A lone tryptophan, set in a target helix whose neighbours are mostly alanines, is the most distinctive residue of this site. It belongs to the DRBM domain-containing protein from Agaricineae, whose fold is best known for binding double-stranded RNA. The binder is a nanobody, and both chains are numbered straight through from their first residue.

Target sequence: MSALTGTNRLNSYLQERGRMSSLSWVESWAGPPHAKTFTCICKIDGKAFGEGQGPKKHIAKDLAADAAWAVLIAAAGGGSS

Starting nanobody: EVQLVESGGGLVQAGGFLRLSCELRGSISLFSVDAWFRQAPGKEREFVAGMNSTPWAPEFVKGRFTISRDNAKSTVYLQMSSLKPEDTAIYFCARIVRFLPAPFGRGDAYWGRGTQVTVSS

The tryptophan is target W69. Around it on the helices lie D66, A67, A70, V71, I73, A74 and A75, with R9 close by on another helix. Beside this mostly small, greasy surface runs a strand region that is more polar: K43, K47, A48, F49, G50, E51 and Q53. The starting nanobody spans both. Its CDR2 lies over the strands, where W56 packs on F49, G50, E51 and A67 and its side chain hydrogen-bonds to the backbone of F49, while E59 forms a salt bridge with K43. Its CDR3 covers the helix, with I96 on A70 and A74 and F99 on D66 and A70. Framework residues F37, F47 and W111 add further hydrophobic contact. These structures, and every effect described below, are computed rather than measured, and real binding may differ. The reference is the starting design until a mutant replaces it.

Predicted change in binding for E59R: none. The substitution sits in CDR2 and reverses the charge facing target K43. E59 pairs with that lysine; R59 has no lasting contact with the target, as expected when two positive charges meet. The binder also settles into a somewhat different pose, which may be how the lost salt bridge is absorbed. The reference keeps E59.

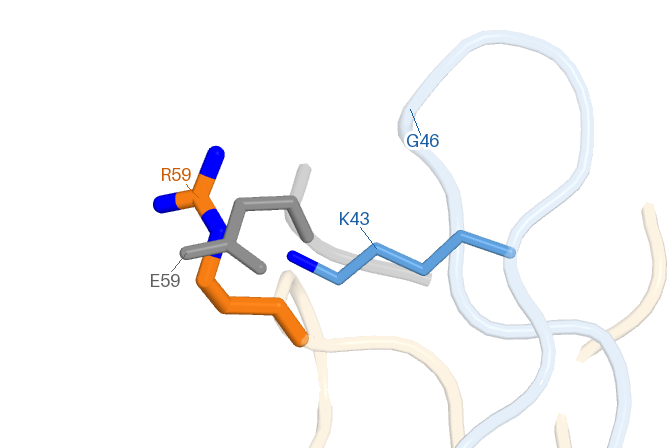
Close-up of E59R, with the old side chain in gray, the new one in orange and target residues K43 and G46 in blue. Dashes in these pictures mark polar contacts in a single prediction; the description keeps to bonds found in a majority of the models.

In the P55T, F99M, L100I mutant, recognition of the target is predicted to be improved over the reference. P55 is in CDR2 and grazes target E51, and T55 does the same. The other two are in CDR3. F99 packs on D66 and A70, and the backbone of L100 hydrogen-bonds to R9; M99 and I100 keep neither contact. The binder shifts as a whole, and the listed contacts do not explain the gain. Nor can it be assigned to any one of the three substitutions. All three enter the new reference.

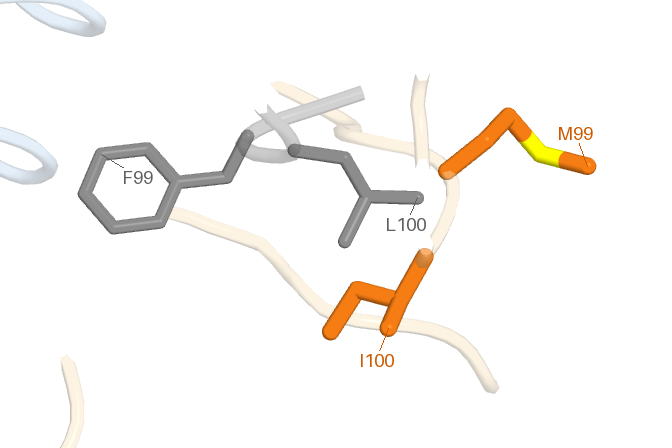
Close-up of F99M and L100I, with the old binder laid onto the new pose; no target residue is close enough to be drawn.

Next comes I96A; relative to the reference, predicted binding deteriorates. I96 is a CDR3 residue whose branched side chain packs on target A70 and A74. A96 still reaches A70 but loses A74. The likely reason is size: the target offers only small alanines here, so the binder has to supply the bulk, and a methyl group leaves the surface poorly covered. The reference retains I96.

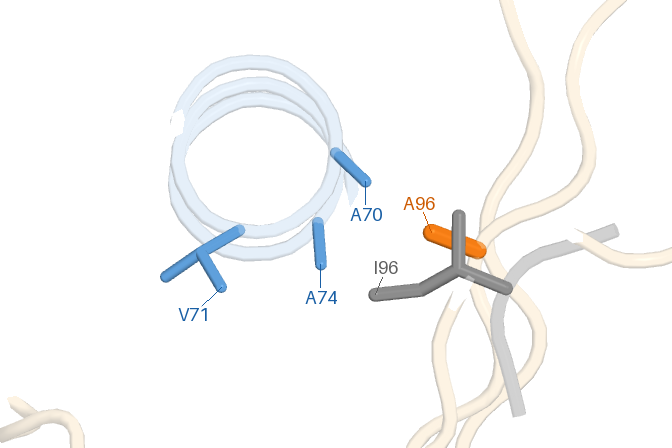
Close-up of I96A beside target residues A70, V71 and A74.

Consider W56K. Relative to the reference, the predicted affinity of this binder for the target is lowered, and by a large margin. W56, in CDR2, lies over F49, G50, E51 and A67 and hydrogen-bonds through its side chain to the backbone of F49. With K56 the model no longer places the binder with any confidence, so no replacement contacts can be read. A flexible, charged chain probably cannot stand in for a broad aromatic one on this largely nonpolar patch. W56 stays in the reference.

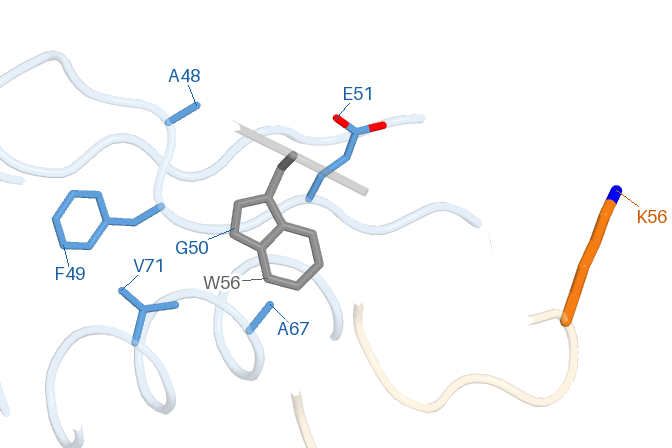
Close-up of W56K, with the mutant laid onto the earlier design's pose, beside target residues A48, F49, G50, E51, A67 and V71.

Predicted change in binding for G107V: increase. G107 is in CDR3 and has no side chain to offer, so it only brushes target I73. V107 packs on W69, A70 and I73. The pose moves slightly: I96 gains V71, while V33 loses A70 and A109 loses A74. The added hydrophobic surface against the tryptophan and its neighbours plausibly outweighs those losses. V107 is carried into the reference.

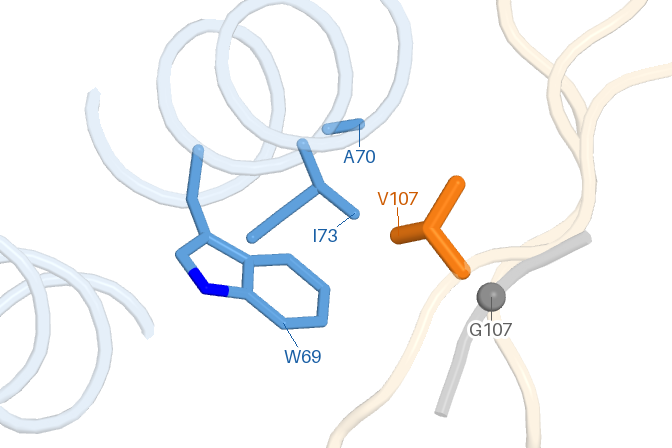
Close-up of G107V beside target residues W69, A70 and I73.

In the E59T mutant, recognition of the target is predicted to be poorer than in the reference. This returns to the CDR2 glutamate paired with K43. T59 is short and uncharged, and it makes no lasting contact. There are gains elsewhere, M99 on W69 and V107 on A74, but P58 comes off K47 and I96 comes off both V71 and A74. Since E59R gives up the same salt bridge at no predicted cost in the starting design, the missing charge pair is not a full explanation; the loosened neighbours may matter as much. The reference keeps E59.

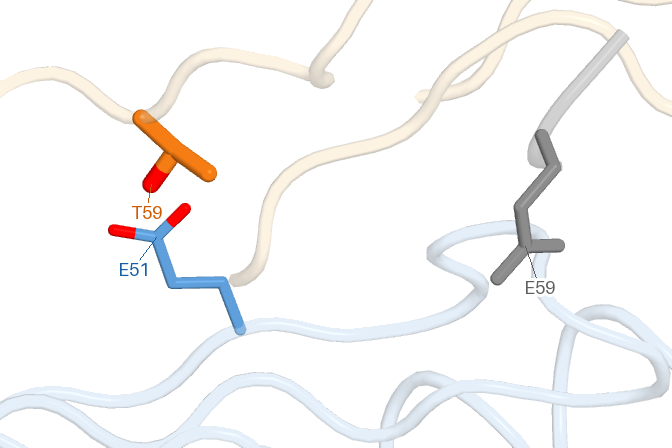
Close-up of E59T, with the old binder laid onto the new pose, beside target residue E51.

The double mutant G105D, A109V follows; relative to the reference, predicted binding persists unchanged. Both positions are in CDR3. G105 merely grazes W69, whereas D105 forms a salt bridge with target R9, a natural match of opposite charges. A109 shares a backbone-to-backbone hydrogen bond with S80; V109 packs on A74 instead. F37 trades V71 for A74, and I96 loses V71. Gains and losses may simply cancel, though the two substitutions are not separated. Neither is adopted.

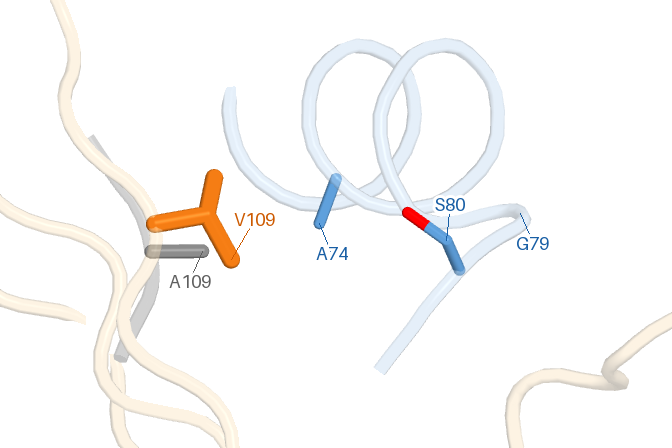
Close-up of A109V beside target residues A74, G79 and S80.

Consider F31R with T54K. Relative to the reference, the predicted affinity of this binder for the target is lowered, again by a large margin. F31, in CDR1, has no lasting contact with the target, and R31 finds none either. T54, in CDR2, packs on Q53; K54 keeps that packing and adds a hydrogen bond to the same residue. The only listed loss is I96 from V71, which seems too little to account for so large a drop. The contacts leave the result unexplained, and the pair does not show which substitution is responsible. The reference keeps F31 and T54.

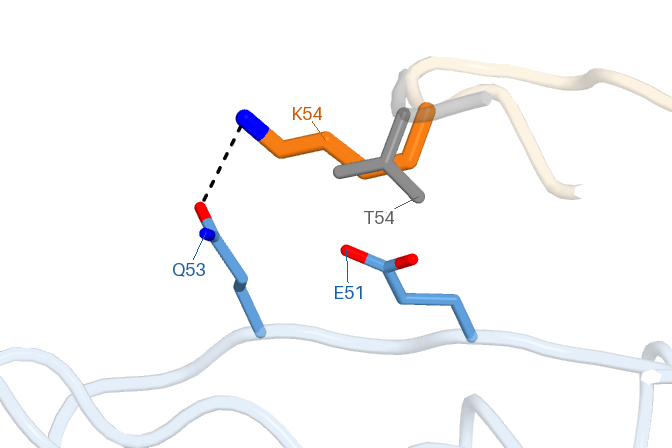
Close-up of T54K beside target residues E51 and Q53.

Predicted change in binding for D108T: none. D108 sits late in CDR3 and only skims target S80. T108 loses even that touch. A side chain that contributes so little can probably be exchanged for another small polar one without consequence. D108 remains in the reference.

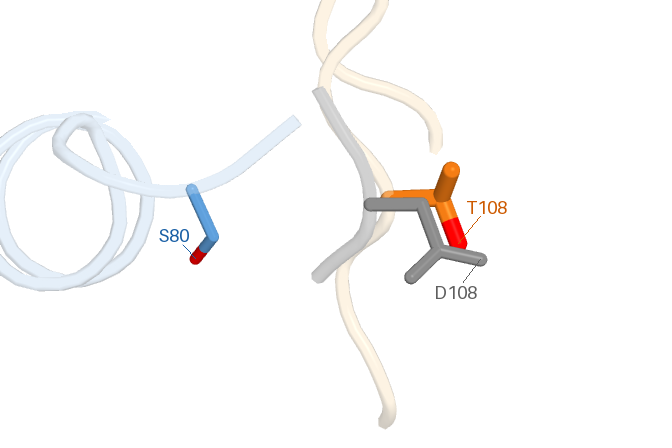
Close-up of D108T beside target residue S80.

In the R98L, P101S mutant, recognition of the target is predicted to be improved over the reference. Both positions are in CDR3. R98 packs on D66 and W69 and forms a salt bridge with D66, but it also sits close to target R9, which carries the same charge. L98 gives up the salt bridge, keeps the packing on D66 and W69, and adds A70. S101 lightly touches A3 where P101 has no steady contact, and I100 now packs on R9. Relief from the repulsion at R9 may contribute, but the two substitutions are only seen together. Both join the reference.

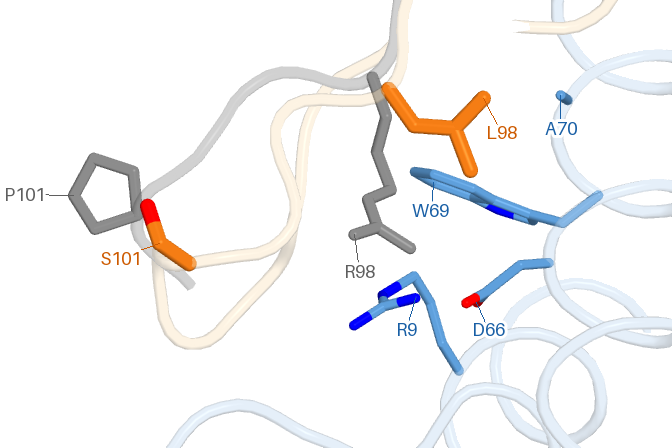
Close-up of R98L and P101S beside target residues R9, D66, W69 and A70.

Next comes V33K; relative to the reference, predicted binding deteriorates severely. V33 is a CDR1 residue that packs on target A67. With K33 the model again finds no placement it trusts, so the new contacts cannot be described. A long, positively charged chain is probably a poor fit against a small, nonpolar alanine. V33 stays.

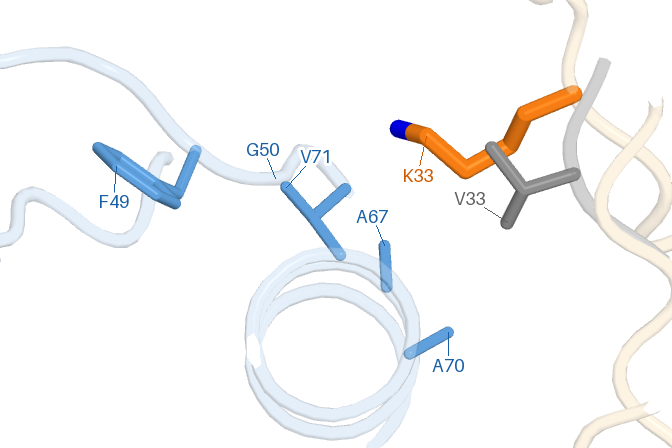
Close-up of V33K beside target residues F49, G50, A67, A70 and V71.

Consider F31R on its own. Relative to the reference, the predicted affinity of this binder for the target is raised. F31, in CDR1, still lacks a steady partner, but R31 now forms a salt bridge with target D66, and I100 gains packing on W69. The same substitution makes no contact when tested with T54K, at a stage when R98 already pairs with D66. With L98 in place, that aspartate may be free to accept a new positive partner. R31 enters the reference.

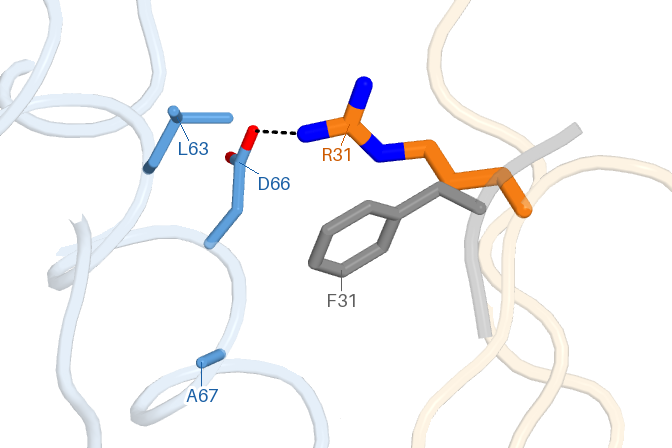
Close-up of F31R beside target residues L63, D66 and A67.

Predicted change in binding for E59Q, I100H, P103Y: a large decrease. In CDR2, E59 by now only lightly touches K43, G46 and A48, and Q59 loses those touches. In CDR3, I100 packs on R9 and W69 and P103 packs on M1; H100 and Y103 hold no steady contact. Losing the greasy I100 from beside the tryptophan is a plausible part of the damage, but three substitutions change at once and none can be singled out. The reference is unchanged.

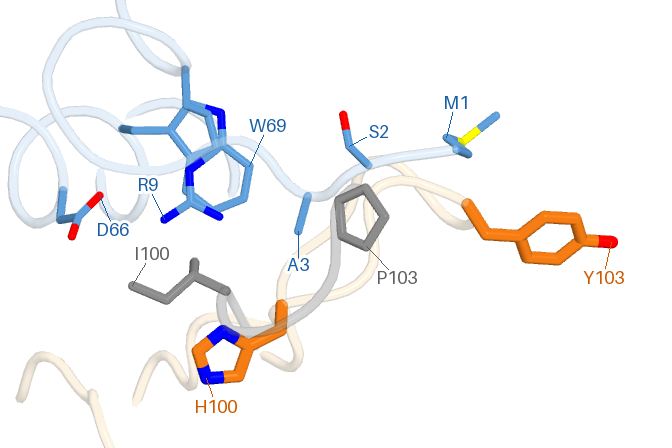
Close-up of I100H and P103Y beside target residues M1, S2, A3, R9, D66 and W69.

In the V33I mutant, recognition of the target is predicted to be equal to that of the reference. I33 packs on A67 just as V33 does. The extra carbon brings no new contact, and a branched hydrophobic side chain of either size seems to suit this spot. V33 is kept.

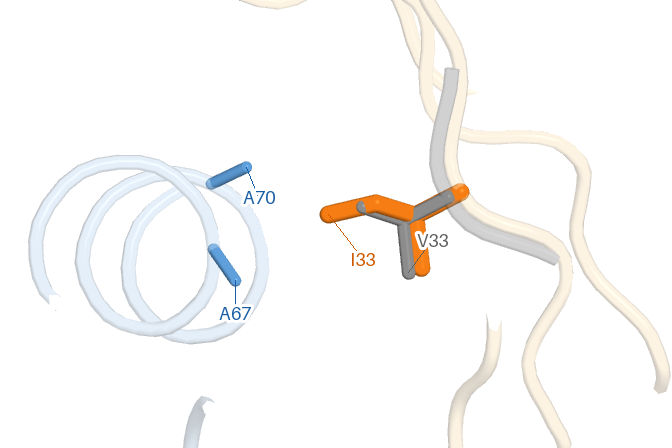
Close-up of V33I beside target residues A67 and A70.

The double mutant W56Y, L98F follows; relative to the reference, predicted binding deteriorates sharply. In CDR2, W56 has its packing on F49, G50, E51 and A67 and its hydrogen bond to the backbone of F49; Y56 is left just touching Q53. In CDR3, F98 keeps D66 and A70 but loses W69. P58 also comes off K47. Tyrosine is aromatic but smaller, and that may not be enough here, although L98F could share the blame. Both original residues remain.

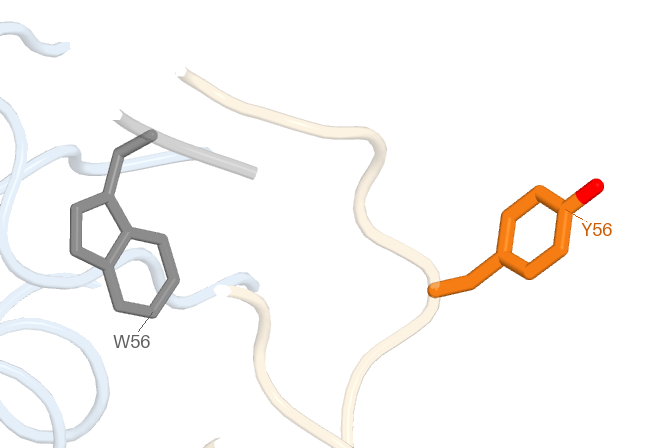
Close-up of W56Y, with the old binder laid onto the new pose; no target residue is close enough to be drawn.

Consider L30G, T55S and A102P. Relative to the reference, the predicted affinity of this binder for the target is neither raised nor lowered. In CDR1, neither L30 nor G30 holds a steady contact. In CDR2, S55 grazes E51 as T55 does. In CDR3, P102 packs on S2 and A3, where A102 only brushes A3, and R31 adds packing on D66. The extra contact, at the target's first few residues, appears to be worth little. None of the three is adopted.

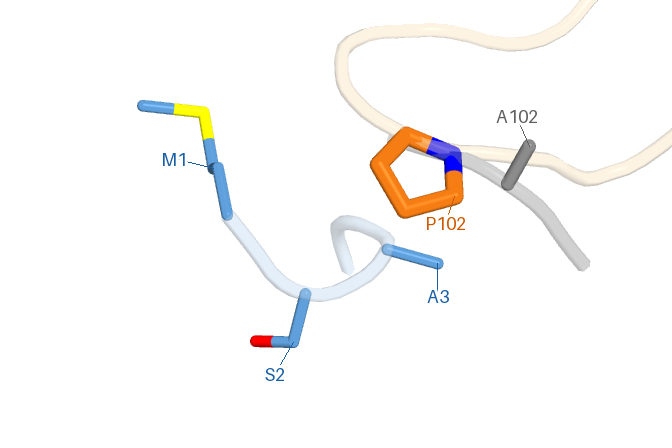
Close-up of A102P beside target residues M1, S2 and A3.

The best design overall is therefore the reference that took on F31R, and its predicted binding is far better than that of the starting nanobody. It carries F31R, P55T, R98L, F99M, L100I, P101S and G107V.

Final nanobody: EVQLVESGGGLVQAGGFLRLSCELRGSISLRSVDAWFRQAPGKEREFVAGMNSTTWAPEFVKGRFTISRDNAKSTVYLQMSSLKPEDTAIYFCARIVLMISAPFGRVDAYWGRGTQVTVSS

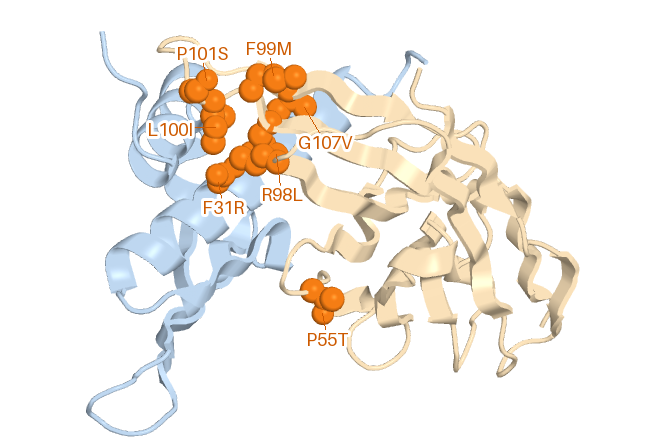
The whole final complex, with the target in pale blue, the binder in pale orange and the side chains that differ from the start shown as orange spheres.

What this target wants, as far as the predictions go, is a greasy cover for the helix around W69 and a large aromatic anchor over the strand at F49. The anchor is binder W56: lysine there is predicted to be ruinous, and tyrosine fares no better, though it is only tried alongside L98F. On the helix, the predictions favor a branched hydrophobic residue at 33, where valine and isoleucine are equivalent and lysine fails, and a bulky one at 96, where alanine falls short. Valine at 107 is favored over glycine for its reach to W69, A70 and I73. Leucine at 98 looks better than arginine near target R9, and isoleucine at 100 looks sound beside W69, but both come from combined substitutions and hold less certainty.

Charge is best spent on D66, which R31 engages once R98 is gone. Position 59 is harder to read: arginine is tolerated in the starting design, threonine costs binding later, and glutamine appears only in a failing trio, so glutamate is the cautious choice. Position 108 tolerates threonine, and contacts with S2 and A3 seem to add little. The predictions advise against placing lysine at 33 or 56, trimming 96, or pairing F31R with T54K while R98 is still present.